Interviewer: The target is a GFA family protein from Phenylobacterium sp., possibly a single domain of it.

Target sequence: MKKTYHGSCHCQAVAFEVDLDLQAGTSKCDCSFCTKNRYWKAFAQAKDVRVLQGQDQLTDYQWGPKHLHLWFCKHCGARPYGTGELEELGGAFYAINLACLDDLAPEEWVAAPVFVMDGRHGEYEREADVRGHL

Starting minibinder: GPLSEEEKERRVEQLRRKLERLRRRNGLGDTEAAVERAAELLRRILERYPDLNSHFAVEAAYMRALQVYMEAARQ

Predicted starting complex, target first:
Amino acid sequence: MKKTYHGSCHCQAVAFEVDLDLQAGTSKCDCSFCTKNRYWKAFAQAKDVRVLQGQDQLTDYQWGPKHLHLWFCKHCGARPYGTGELEELGGAFYAINLACLDDLAPEEWVAAPVFVMDGRHGEYEREADVRGHL
Amino acid sequence: GPLSEEEKERRVEQLRRKLERLRRRNGLGDTEAAVERAAELLRRILERYPDLNSHFAVEAAYMRALQVYMEAARQ
């Protein structure tokens, strides 16, 4: 069942709410971006996210085919979420950085199912063999 | 570079095997239609975005396919 979580960057310039059911799954990835950024995430459709302030305080990072907006706070560097749009996913979606959810208890977080994807080899459909460092 | 048809089918088949292991581990009943729906969703995304190598777009597609499977498996 979905719960409402409240998230922010470290300096609080960016604040948002998101409705998530963490038992439906979270993900990690061993690609270089997620490894460098420690990006343990959950995905939400745009209808379940409310950006309360500070979207204009985020810097947009994109690379490659530039399908995604990998936002980070221009003041403190925290990455509260990324965004993208795919018709098959119902349009706009968010990749929520769980570390930025202020009311996610550590016990709740570690209990959620996690899928560790092999992004190093571009094989997101299968899980990474080595994962203890993520 | 764009994924070949062989590479697309390999990724879809790997997802199918992962969903089958998830089904068995959780004792879920007849979820064959849910597995096929999830596999077809991934196939359509890989076809629409043939140069899709970005981390979040593929990961988002995979995680949505898992959500579709879990929703169907709970009925």

All structures and binding outcomes here come from computation, not from experiments.

The first step is S54G. What happens to this binder loop residue, which only grazes the target's Tyr124?

Designer: Predicted affinity increases greatly, and the design becomes the running best. Gly54 itself just brushes the target's Gly122 and Tyr124. Elsewhere, binder Lys18 reaches target Met117, and binder Arg21 meets Phe115 and the Val114 backbone, while binder Arg11 loses a hydrogen bond. Glycine's backbone freedom may let the binder settle differently.

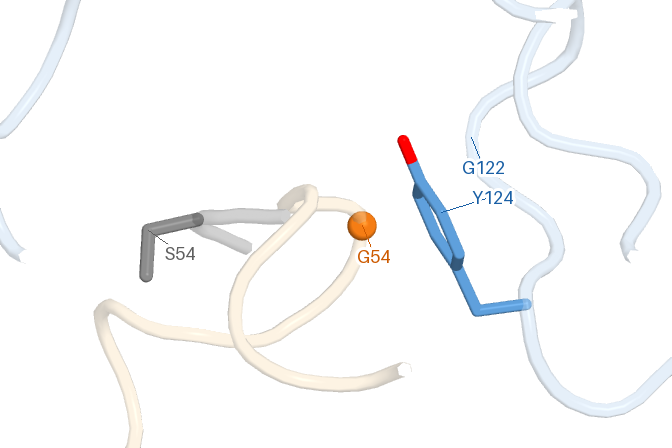
S54G near target Gly122 and Tyr124, with the old binder laid onto the new pose; in close-ups the old side chain is gray, the new one orange and target residues blue. Dashes in these pictures mark polar contacts in a single prediction; the description keeps to bonds found in a majority of the models.

Interviewer: In the binder's first helix, Lys18 lies against target Phe115 and Met117 and hydrogen-bonds to the Glu125 backbone. What does K18M do?

Designer: It is predicted to be harmless but no help, so it is not kept. Methionine holds on to Phe115 alone. A nonpolar chain suits that ring, perhaps offsetting the lost hydrogen bond.

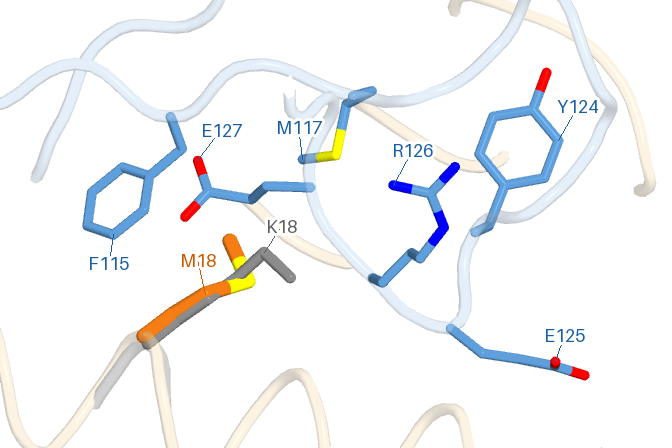
K18M with target Phe115, Met117 and Glu125.

Interviewer: And M63H? Met63, in the third helix, nestles among the target's Gly25, Thr26, Ser27, Phe43, Phe115 and Met117.

Designer: The calculation strongly disfavors it, and it is dropped. No reliable pose emerges, so there are no new contacts to read. A rigid, polar ring probably cannot replace a flexible, nonpolar chain between those phenylalanines.

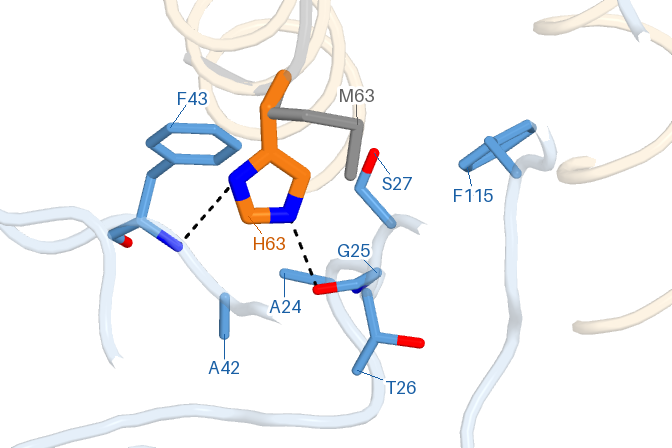
M63H with target Gly25, Thr26, Ser27, Phe43 and Phe115.

Interviewer: Next is Q14F/K18M, both in the first helix. Gln14 rests on target Glu125, and Lys18 has the contacts we discussed.

Designer: The pair is predicted to improve binding and joins the running best. Phe14 spreads over the target's Met117 and Tyr124 through Glu127, while Met18 touches Phe115 and Met117. Binder Arg17 now bonds to the Glu125 backbone. Since K18M alone was neutral, the broad aromatic ring is the likelier source of the gain.

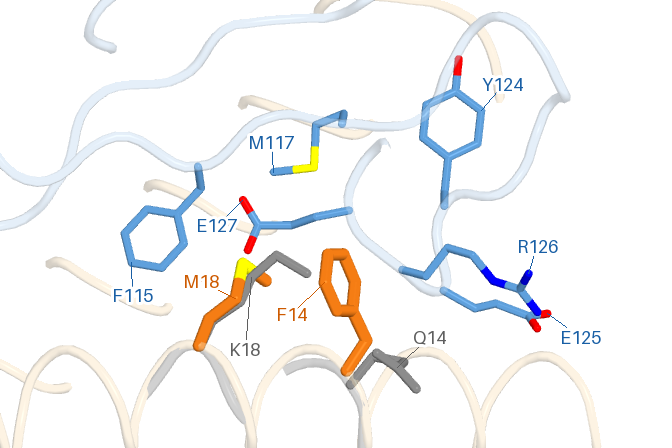
Q14F/K18M with target Phe115, Met117 and Tyr124 through Glu127.

Interviewer: What about H55P/L66D? Binder His55, in the loop, leans on target Trp63, and Leu66, in the third helix, on Phe115.

Designer: Predicted affinity decreases, so the running best stands. Pro55 touches Trp63 and also Cys31, whereas Asp66 hardly reaches Ala24 and Phe115. A charge beside a nonpolar patch could be costly, but this step alone cannot separate the two substitutions.

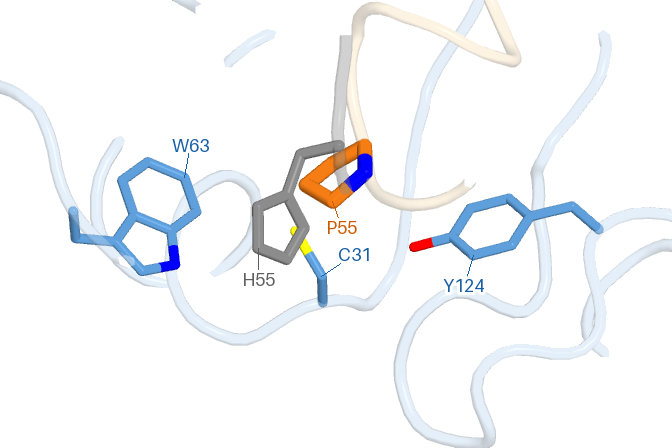
The H55P substitution with target Cys31, Trp63 and Tyr124.

Interviewer: Binder Met18 now sits against target Phe115 and Met117. How does M18Y fare?

Designer: It is predicted to be very harmful and is discarded. Tyr18 touches Phe115 and Glu127 and hydrogen-bonds to the Val114 backbone. However, binder Arg21 loses its hold on Val114 and Phe115, and binder Phe14 leaves Tyr124. The bulky ring seems to displace its neighbors, whereas slender lysine and methionine both fit.

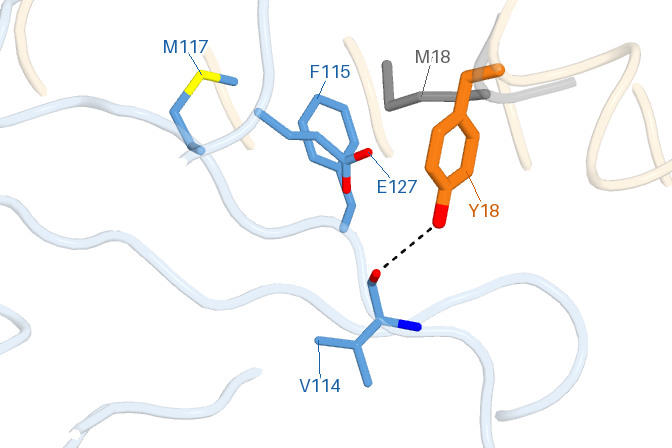
M18Y with target Val114, Phe115, Met117 and Glu127.

Interviewer: Then comes R21K/L66F. Both old residues touch target Phe115. Arg21 also bonds to the Val114 backbone and pairs with Glu127, close to the like-charged Arg131.

Designer: The calculation favors neither version, and the pair is left out. Lys21 keeps Val114 and Phe115 but loses both the salt bridge and the close approach to Arg131, effects that may cancel. Phe66 stays on Phe115, as another hydrophobic residue might be expected to.

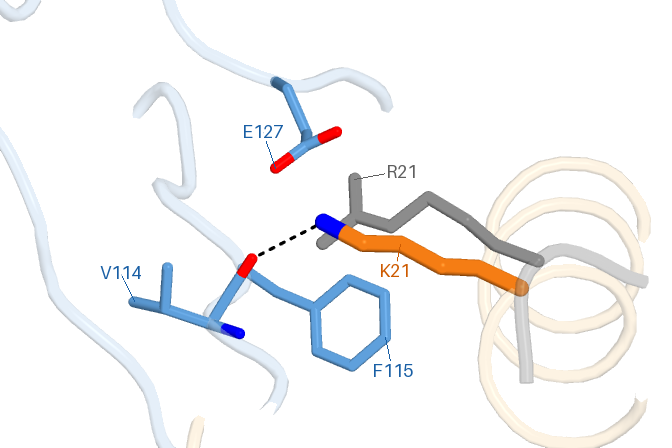
The R21K substitution with target Val114, Phe115 and Glu127.

Interviewer: Arg64, in the binder's third helix, lies against target Leu89. Does R64L matter?

Designer: Predicted affinity is essentially unchanged, so arginine stays. Leu64 touches Phe43 and Phe93 as well as Leu89. That looks like a good hydrophobic match, and the contacts don't explain why it earns nothing.

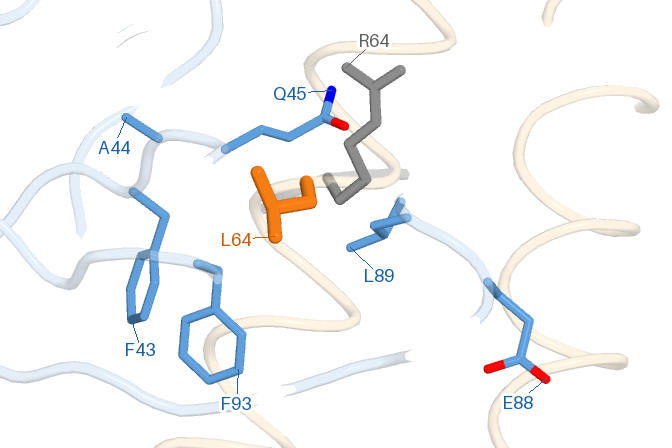
R64L with target Phe43, Leu89 and Phe93.

Interviewer: Y49D changes a binder loop residue that rests on target Leu86 and hydrogen-bonds to the Glu87 backbone. What follows?

Designer: The substitution is predicted to be harmless, though it is not adopted. Asp49 makes no lasting contact with the target, which suggests that the tyrosine contributes little at this acidic edge.

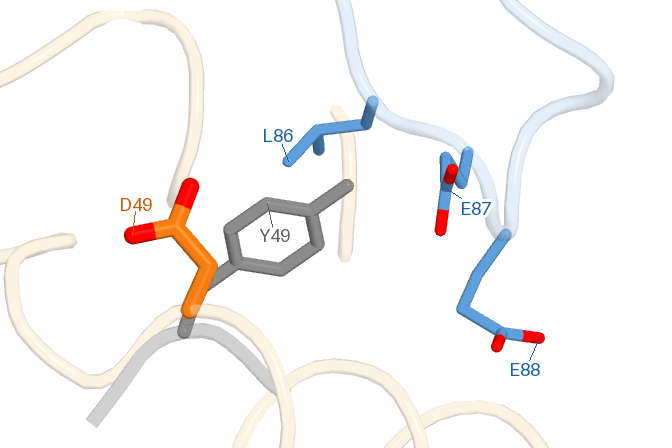
Y49D with target Leu86, Glu87 and Glu88.

Interviewer: In the third helix, Glu59 forms a salt bridge with target Lys41 and touches Phe43 and Met117. What if E59D shortens it?

Designer: The calculation is indifferent, and glutamate remains. Asp59 loses Met117 but keeps the salt bridge and Phe43, and hydrogen-bonds to Ser27. The charge may matter more than the length, though no uncharged variant tests that.

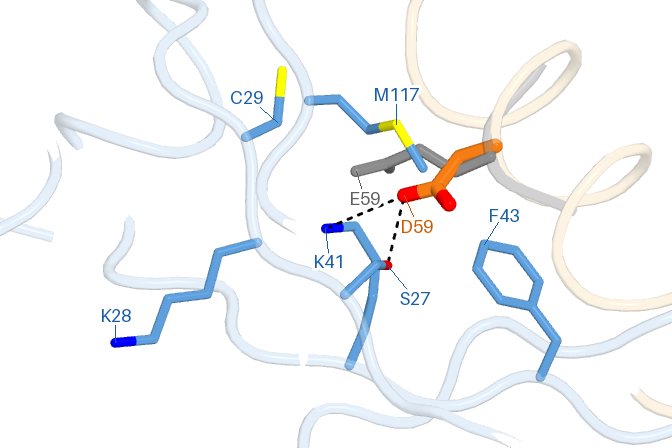
E59D with target Ser27, Lys41, Phe43 and Met117.

Interviewer: How about R10Q/A57Q? Binder Arg10 pairs with target Glu125, while Ala57, in the third helix, skims Leu68, Leu86 and Phe93.

Designer: Together they leave predicted affinity about where it was, and neither is carried forward. Gln10 still touches Glu125, without the salt bridge. Gln57 reaches Phe93 and hydrogen-bonds to His67 and the Glu85 backbone. A loss and a gain may balance, or both may be minor.

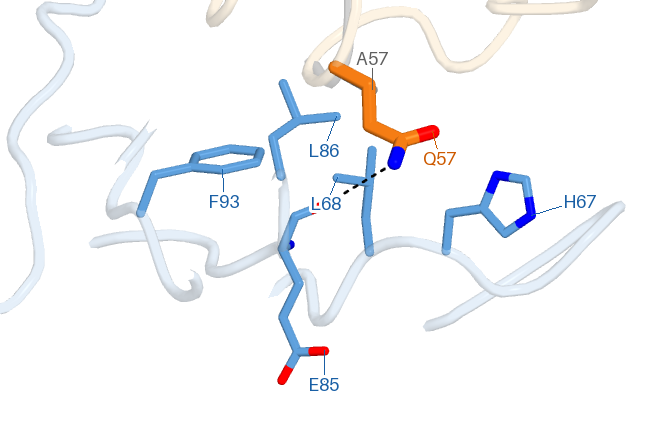
The A57Q substitution with target His67, Glu85 and Phe93.

Interviewer: Arg25, in the first helix, bonds to the target's Ala111 backbone and lies along Pro113. What does R25S do?

Designer: It is predicted neither to improve nor to impair binding, and arginine is retained. Ser25 scarcely reaches Pro113, but binder Leu22 meets target Ala24 and binder Asn26 bonds to the Gln23 backbone, possibly compensating.

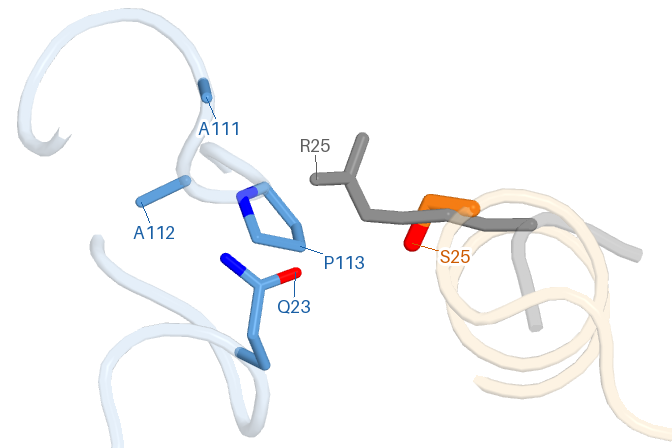
R25S with target Gln23, Ala111 and Pro113.

Interviewer: Back to binder Leu66, against target Phe115. What is the verdict on L66T?

Designer: Harmless, according to the prediction, but with no gain to keep. Thr66 trades Phe115 for a hydrogen bond to the Ala24 backbone. The position apparently does not require a large hydrophobic side chain.

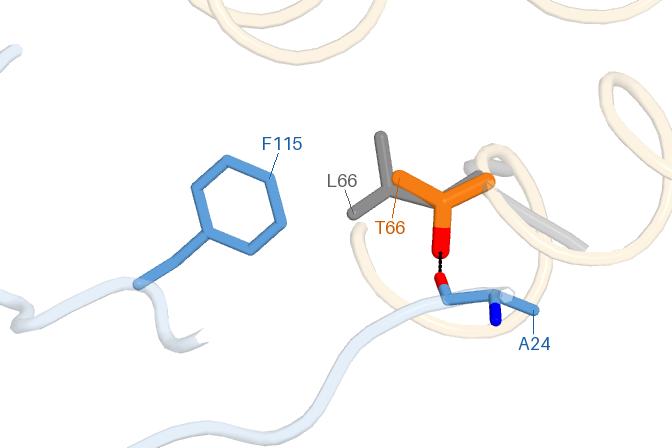
L66T with target Ala24 and Phe115.

Interviewer: And H55R, where the binder's histidine leans on target Trp63?

Designer: Predicted affinity holds steady, as does the running best. Arg55 touches Cys31 along with Trp63, so there seems to be room for a long chain, but no reward for it.

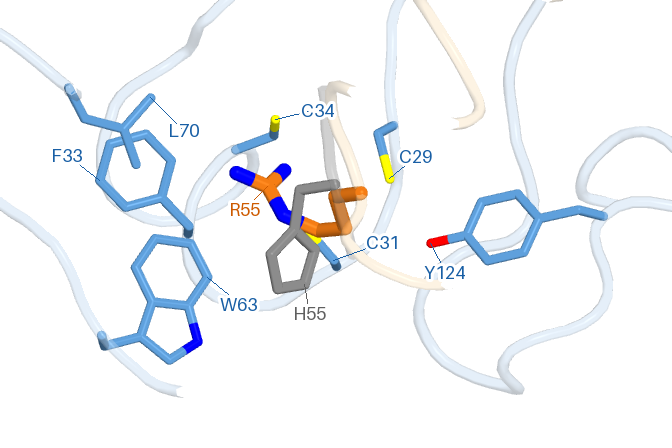
H55R with target Cys31 and Trp63.

Interviewer: Now F14E/R21Y. Binder Phe14 covers target Met117 and Tyr124 through Glu127, and Arg21 engages Val114, Phe115 and Glu127.

Designer: This pair is disfavored by the calculation and set aside. Glu14 touches only Glu125, and Tyr21 only Phe115. Binder Arg10 and Arg17 also let go of Glu125. Replacing a ring with an acid beside an acidic loop is a plausible cause, but Arg21's lost polar bonds may share the blame.

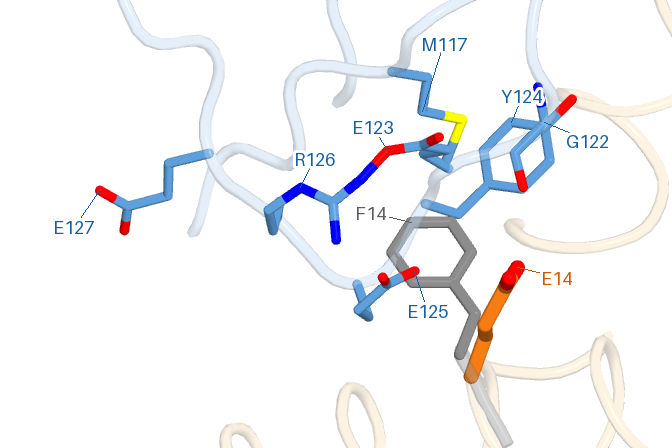
The F14E substitution with target Met117, Tyr124, Glu125 and Glu127.

Interviewer: What does H55P do by itself, again replacing the histidine on target Trp63?

Designer: It is predicted to be helpful and enters the running best. Pro55 touches Cys31 and Trp63. Arginine did so without benefit, so the gain may come from proline stiffening the loop or fitting more compactly. This also points to L66D as the liability in the earlier pair.

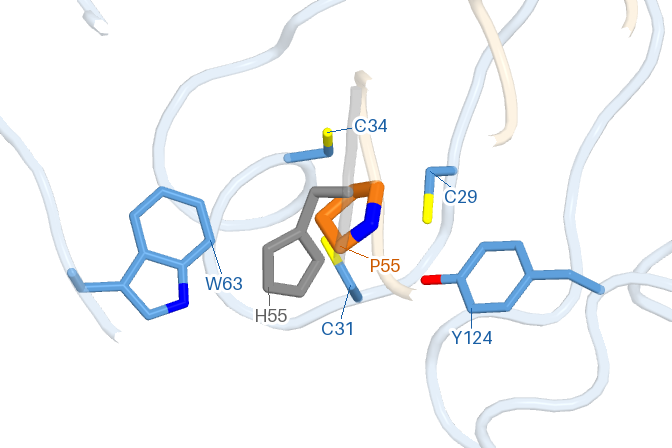
H55P with target Cys31, Trp63 and Tyr124.

Interviewer: Which design is best overall?

Designer: The one carrying Q14F/K18M/S54G/H55P, with a confidently modelled interface and far higher predicted affinity than the start.

Its sequence is: GPLSEEEKERRVEFLRRMLERLRRRNGLGDTEAAVERAAELLRRILERYPDLNGPFAVEAAYMRALQVYMEAARQ

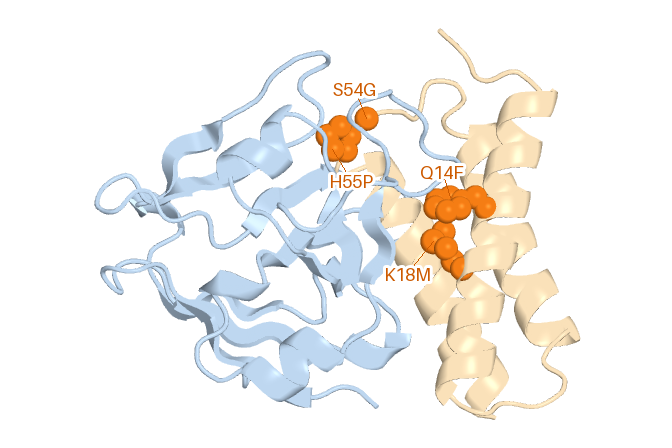
The final complex, with the target pale blue, the binder pale orange and side chains that differ from the start as orange spheres.

Interviewer: So what does this target want from a binder?

Designer: The predictions favor a flexible, nonpolar methionine at binder position 63, between target Phe43 and Phe115, and an aromatic ring at 14, over Met117 and the Tyr124 loop. They favor a slender chain at 18 and glycine followed by proline at 54 and 55. At 59, either acid pairs with target Lys41, and at 21, arginine or lysine reaches the Val114 backbone. Binder Phe56 also sits in a broad pocket including target Tyr39, Leu68 and Leu70, though it is never varied.

Positions 25, 49 and 64 look tolerant, and extra contacts alone do not ensure a predicted gain. The calculations argue against histidine at 63, tyrosine at 18, probably aspartate at 66, and the combination of glutamate at 14 with tyrosine at 21.